Side-chain swaps in a minibinder against a Rhodopirellula bahusiensis acetyl transferase

The starting design was a 93-residue minibinder modelled against an acetyl transferase from Rhodopirellula bahusiensis.

Target sequence, possibly one domain of the enzyme: MLIDRPIWKLNSLVRFFLLRIQYRNRISANGLSLLSWTASFRVSRSGNVCLGSKVIIQPFAEIQCDGKIRIGNRCDINRYSRLVAMQEISIGDNVAIAQFVSILDHDHQFSLDDNGILSVSRKYECGPIRIGNNVWIGDKVTITKDVNIGDNVIIGANSVVTRDIPSNCVAAGVPCKPVFHAKTATQA

Starting binder sequence: MSEDEKELEKMSEKLFAHSPFGRMFDEEPYQAPEMKIDLAFELDGDGSFHFKLETDEDGKPKVTFKFENMSVEEQKELFKEWAKILGVDPKEL

Backbone model:
């Protein structure tokens, strides 16, 4: 049915009210946002989630936060996408995140013992993720810890972003690398 | 005028529509926030192209490619490369 109908706004207001009861000041928004009833939120006692205005959190998206998550204005987080922050995930304005995207600012620590046997720790290595403004992230993209994505960027579907992506480019692949670099950005 | 020009316009429209981004805007009326991407690219040789995504009068996304110093074959190859990047089956173009 129509997404901008009053019932969608009412459902989102109720959802946000319930989240405010559960999480208090650990979740906030700077205006009306559309929150699917089936979107999952888990904000630990150390976590803080701040949304801008006109943010859309689609069905079955997951927001998990032990540190800090900031999402700017006019962003869309589509179905089954996950933002999981141990330290920090910051997203600017006008960002479209397609389906099945994973944004994880952490990884398990691991080591090899004297016999070469892999040991995986419960302790995490964290590195903040920053995504700028006017960014499109395609289906099934993975963004790993300690990555800065600039402004005016398109990330191709099925990419794995393990290193910084400069502003004004189209990037894709495993590992994700710029494919087209713009000479100028003519954005107003 | 040109059969090639019509084919290229259809390829551009199909590229966006079949991409994850086009499907976001065409399926059920979830209205994604306004997007403004306006990038110019230079290729080897004298060729260049301009990609623009903007919101039209009705609040729907509009994608525009403008080409300079590129043959029809070069333009077709560019669309195929973009299809690969965006996860679109080239046969759908």
């Amino acid at each position: 049915m129509l997404i901008d109908r009053p019932i969608w706004k009412l459902n989102s207001l109720v959802r946000f009210f319930l989240l405010r009861i559960q999480y208090r000041n650990r979740i906030s928004a700077n205006g009306l946002s559309l929150l699917s009833w089936t979107a999952s939120f888990r904000v630990s006692r150390s976590g803080n989630v701040c949304l801008g205005s006109k943010v859309i959190i689609q069905p079955f998206a997951e927001i998990q936060c032990d540190g800090k998550i900031r999402i700017g204005n006019r962003c869309d987080i589509n179905r089954y996408s996950r933002l999981v922050a141990m330290q920090e995930i910051s997203i600017g304005d006008n960002v479209a995140i397609a389906q099945f995207v994973s944004i994880l600012d952490h990884d398990h620590q691991f080591s090899l013992d004297d016999n070469g046997i892999l040991s995986v720790s419960r302790k995490y290595e964290c590195g903040p993720i920053r995504i700028g403004n006017n960014v499109w992230i395609g289906d099934k993209v993975t963004i790993t810890k300690d990555v800065n994505i600039g402004d005016n960027v398109i990330i191709g579907a099925n990419s794995v972003v393990t290193r910084d992506i400069p502003s004004n480019c189209v990037a894709a692949g495993v590992p994700c690398k710029p494919v087209f670099h713009a000479k100028t950005a003519t954005q107003a | 005028m040109s059969e090639d020009e019509k084919e290229l316009e259809k390829m551009s429209e199909k590229l966006f529509a079949h991409s994850p981004f086009g499907r976001m805007f065409d399926e059920e009326p979830y209205q994604a926030p306004e997007m403004k991407i306006d990038l110019a690219f230079e290729l080897d040789g004298d060729g260049s192209f301009h990609f623009k995504l903007e919101t039209d009068e009705d609040g729907k996304p509009k994608v525009t490619f403008k080409f300079e110093n590129m043959s029809v074959e070069e333009q077709k190859e560019l669309f195929k490369e973009w299809a690969k990047i965006l996860g679109v089956d080239p046969k759908e173009l």

The binder's second helix lay near the target's Trp136 and Asp139. A loop led into its first strand, which ran along the target's C-terminal stretch, while its third helix covered target Val170 and Phe180. Every structure and binding outcome here was computed, with no experimental measurement behind it.

Each design was built on and compared with the reference, the best design so far, initially the starting one. All swaps were in the binder, and target residues are marked as such.

The first design swapped Met35 to Ile and Phe41 to Leu. In summary, it was a predicted setback. Met35, in the loop, had rested on target Asn94, Ala96 and Trp136, and Phe41, in the first strand, on target Val170 and residues 180 to 182. The variant had no reliable placement. Both replacements were greasy but shorter in reach, and either could have spoiled the fit.

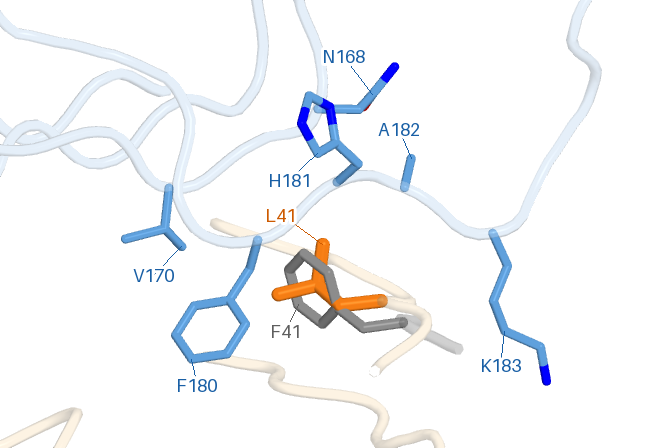
Phe41 to Leu near target Val170, Phe180 and His181, with the old side chain gray, the new one orange and target residues blue. Here and below, any dashes link polar atoms that lie close in one sampled model; some don't hold up in repeat predictions, and the text doesn't count them.

For Trp82 to Tyr, the call was that predicted binding went down. This third-helix tryptophan had covered target Ile154, Val170 and Phe180, and with tyrosine the complex became uncertain. A smaller ring bearing a hydroxyl probably suited that nonpolar patch less well.

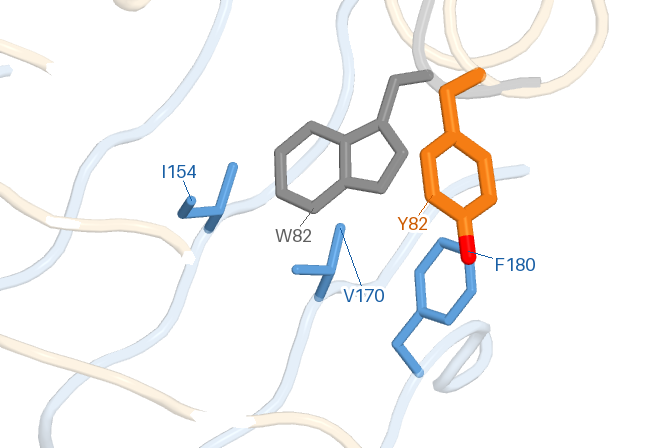
Trp82 to Tyr, overlaid on the earlier pose, with target Ile154, Val170 and Phe180.

Introducing Ala32 to Gly and Ile37 to Tyr gave a large improvement in predicted binding. Loop position 32 only grazed target Ile56, before and after. In the first strand, Ile37 had leaned on target Asn134 and Trp136. Tyr37 hydrogen-bonded to the backbone of both and of target Val153, and also lay against target Asn152 and Ile154. Binder Pro33 gained contacts too. The tyrosine looked the likelier cause, though glycine's flexibility could have contributed. This became the reference.

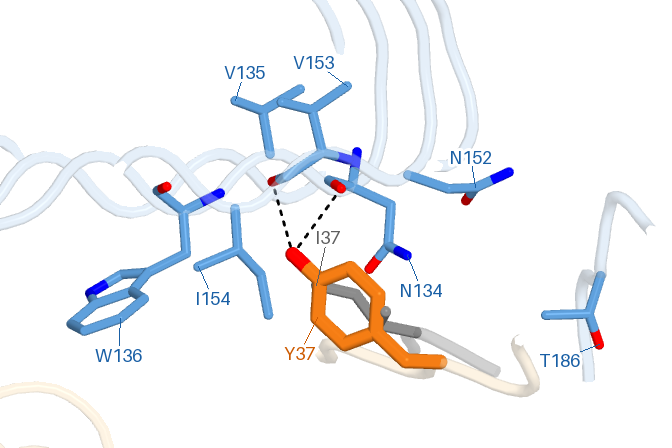
Ile37 to Tyr among target Asn134, Trp136, Asn152, Val153 and Ile154.

Tyr37 to Leu amounted to a predicted setback. Leucine still touched target Asn152 and Ile154, but the hydrogen bonds at this position vanished, as did those from binder Glu34 and Lys36 to target Asn94 and Asn134. Since Gly32 remained, this isolated the value of the tyrosine, which apparently steadied the preceding loop as well.

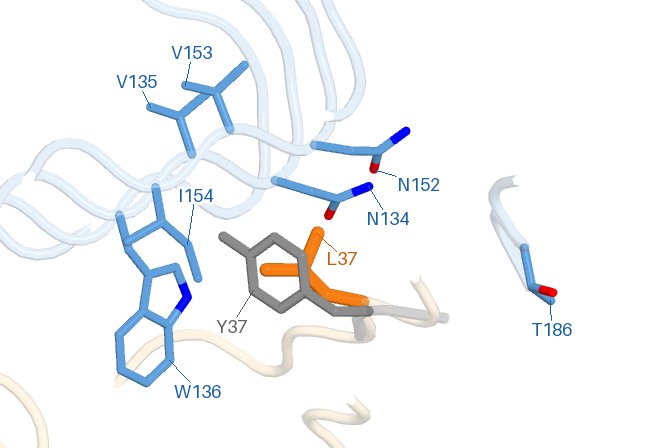
Tyr37 to Leu beside target Asn134, Trp136, Asn152 and Ile154.

The call on Pro20 to Phe with Trp82 to Met was weaker predicted binding. In the second helix, Phe20 kept proline's contact with target Trp136 and traded target Asp139 for Ala98. Met82 held target Phe180 but lost Val170. Thinner coverage there would fit the earlier result with Tyr82, although the two swaps were not separated.

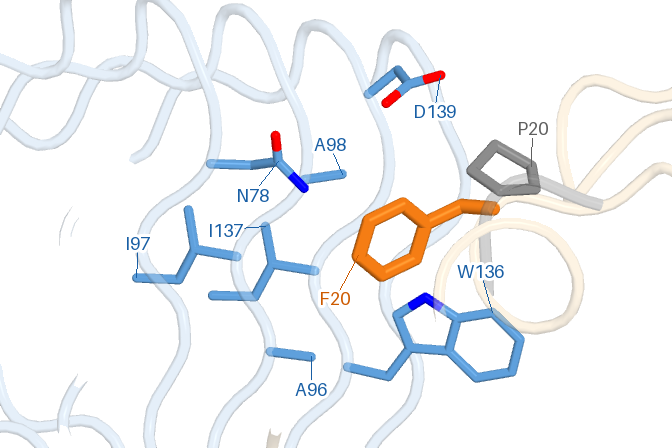
Pro20 to Phe near target Ala98, Trp136 and Asp139.

Swapping Asp38 to Glu and Phe49 to Met brought a steep decline in predicted binding. Asp38, in the first strand, had no lasting target contact in the reference, while Phe49, in the second, lay against target Phe180. No dependable complex emerged. Losing a pairing of aromatic rings was one plausible cause.

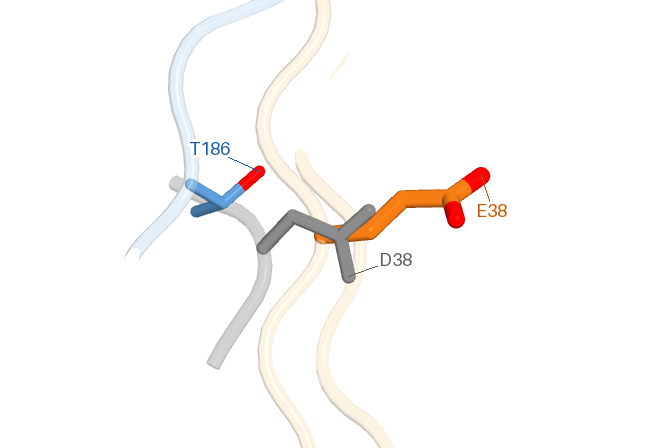
Asp38 to Glu, overlaid on the earlier pose, near target Thr186.

Asp38 to Phe with Phe41 to Trp added up to a major predicted setback. Phe41 had fitted against target Phe180, His181 and Ala182, and the variant could not be placed with confidence. Tryptophan may have been too bulky, or removing Asp38 may have mattered in a way the contacts did not reveal.

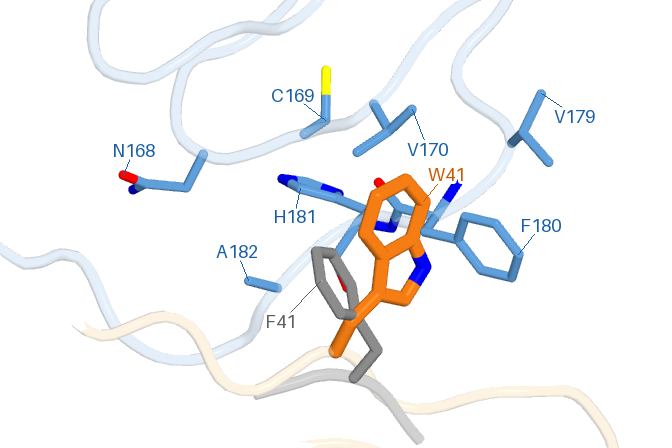
Phe41 to Trp, overlaid on the earlier pose, with target Val170, Phe180, His181 and Ala182.

For Glu34 to Lys with Tyr37 to Ile, the call was that predicted binding fell sharply. In the loop, Glu34's backbone hydrogen bond with target Asn94 disappeared, and Lys34 lay against target Arg74, putting positive charges together. Ile37 touched target Asn134 and Ile154 but, like leucine, lacked tyrosine's hydrogen bonds. Both swaps probably cost something.

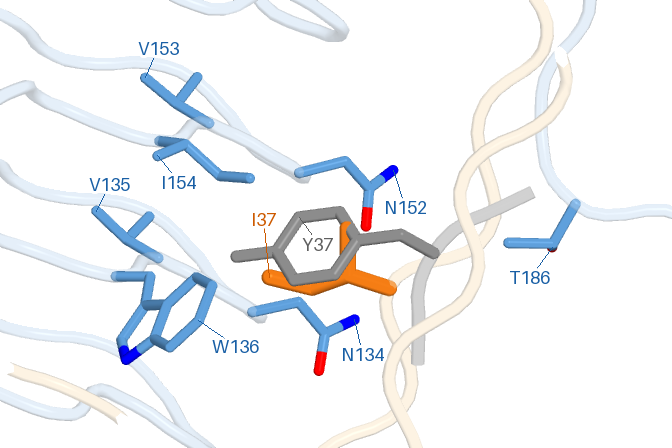
Tyr37 to Ile beside target Asn134, Trp136, Val153 and Ile154.

Introducing Glu34 to Lys and Leu43 to Phe produced a large drop in predicted binding. Leu43, just past the first strand, had touched target Phe180, but this variant's position was unresolved. Tyr37 was intact, so the tyrosine could not make up for charge reversal near target Arg74, possible crowding at target Phe180, or both.

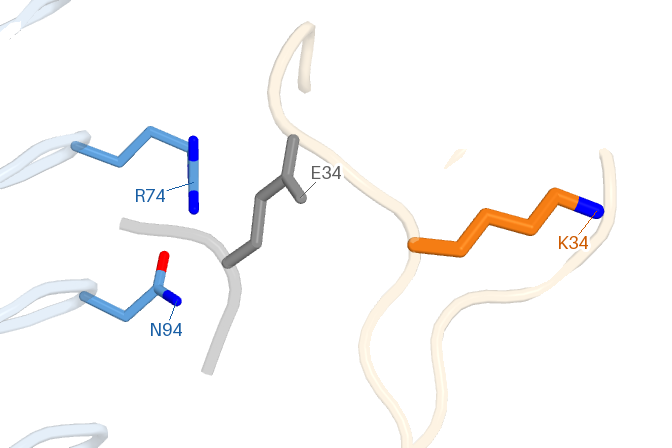
Glu34 to Lys, overlaid on the earlier pose, near target Arg74 and Asn94.

In sum, Pro33 to Lys with Leu43 to Phe was a severe predicted setback. Pro33 had nestled against target residues 74 to 76 and 94 to 96, and no trustworthy pose remained. A long, charged chain seemed a poor substitute for that compact ring, though Phe43 was again a suspect.

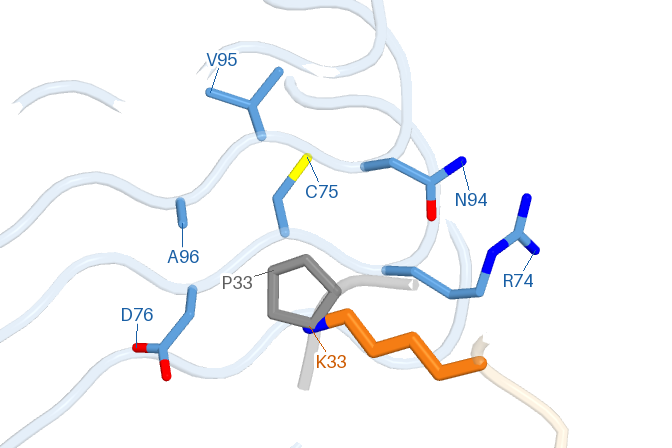
Pro33 to Lys, overlaid on the earlier pose, among target Arg74, Asp76, Asn94 and Ala96.

The verdict on Pro33 to Lys with Glu81 to Arg was lower predicted binding. Arg81, in the third helix, touched target Phe180 just as glutamate had. Lys33 made no lasting contact, and hydrogen bonds from binder Glu34, Lys36 and Tyr37 were lost. This suggested that proline's rigidity had held the loop in place, without ruling out an effect of Arg81.

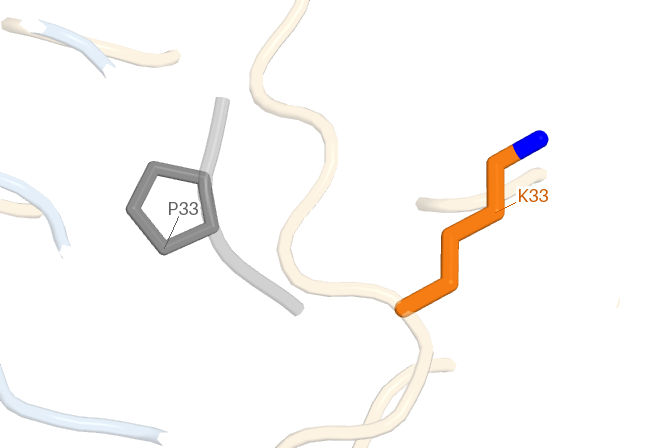
Pro33 to Lys, with the old binder overlaid on the new pose and no target residue near enough to draw.

Swapping Pro20 to Leu and Met24 to Phe gave essentially no shift in predicted binding. Leu20 stayed on target Trp136 and exchanged target Asp139 for Gly138. Phe24, also in the second helix, added target Asp76 and Trp136 to methionine's contact with target Ala96. Touching more of the target brought no net benefit, and the reference stayed.

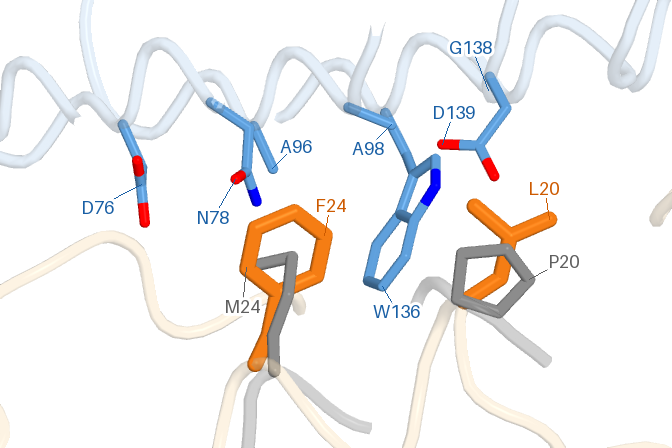
Pro20 to Leu and Met24 to Phe near target Asp76, Ala96, Trp136 and Gly138.

Pro20 to Ser came out as a predicted improvement. Where proline had simply pressed against target Trp136 and Asp139, serine hydrogen-bonded to that tryptophan, and binder Phe16 and Ser19 also settled against it. A small hydroxyl-bearing side chain apparently suited this spot. The design became the reference.

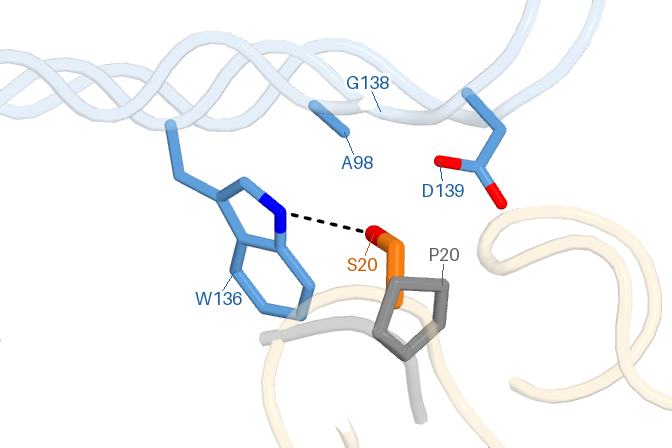
Pro20 to Ser beside target Trp136 and Asp139.

For Ser20 to Asp with Leu86 to Val, the call was that predicted binding went far down. Asp20 gave up the hydrogen bond to target Trp136 for one to the backbone of target Asp139, bringing two negative charges close. Val86, in the third helix, kept leucine's contact with target Trp136. Repulsion was the more evident explanation, though it was not tested alone.

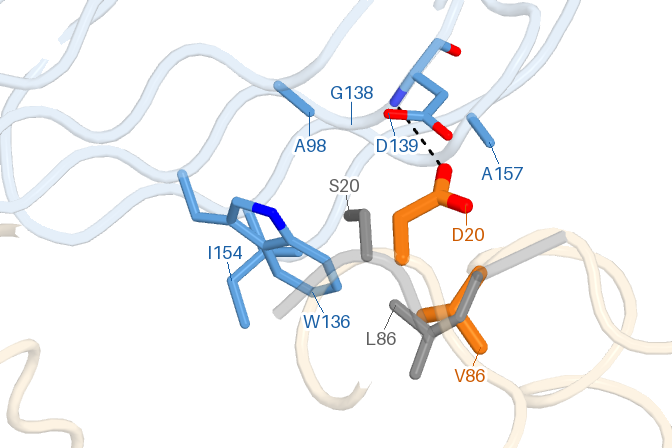
Ser20 to Asp and Leu86 to Val near target Trp136, Asp139 and Ile154.

Introducing Phe21 to Leu and Glu28 to Asn gave an improvement in predicted binding. Leu21, in the second helix, remained on target Trp136. In the loop, Glu28 had only brushed target Leu2, whereas Asn28 rested against target Trp8 and Ile56. Binder Glu27 gained a salt bridge to target Arg79, and binder Met24 reached target Ile97 and Ala98. The helix seemed better seated, through either swap or both, and this became the reference.

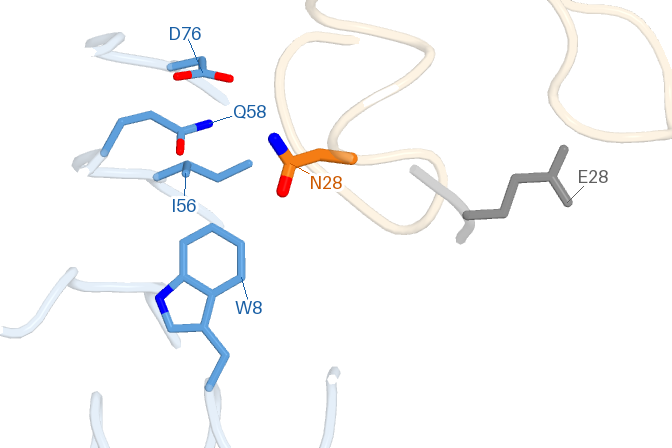
Glu28 to Asn, with the old binder overlaid on the new pose, near target Trp8 and Ile56.

That design was the best overall, carrying Ser20, Leu21, Asn28, Gly32 and Tyr37. It had a confidently modelled interface and was predicted to bind far better than the start.

Final binder sequence: MSEDEKELEKMSEKLFAHSSLGRMFDENPYQGPEMKYDLAFELDGDGSFHFKLETDEDGKPKVTFKFENMSVEEQKELFKEWAKILGVDPKEL

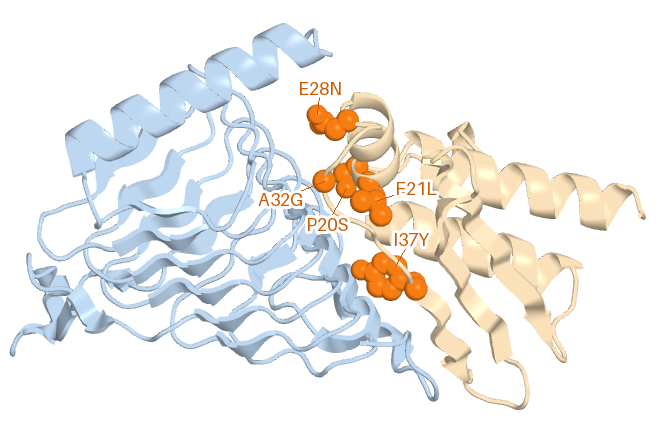
The final complex, with the target pale blue, the binder pale orange and side chains differing from the start as orange spheres.

For this target, the predictions favored a binder with tyrosine at 37, combining ring packing with hydrogen bonds to the target's backbone, a small serine at 20 bonding to target Trp136, and a large tryptophan at 82 over target Ile154, Val170 and Phe180. Single swaps supported each choice. Paired swaps argued less directly for keeping Pro33, Glu34 and Met35 in the loop, and Phe41, Leu43 and Phe49 around target Phe180. Leu21 and neutral Asn28 were favored as a pair. The changes to avoid were aliphatic residues at 37 and, more tentatively, resizing the nonpolar side chains around target Phe180, lysine at 33 or 34 near target Arg74, and negative charge at 20 beside target Asp139.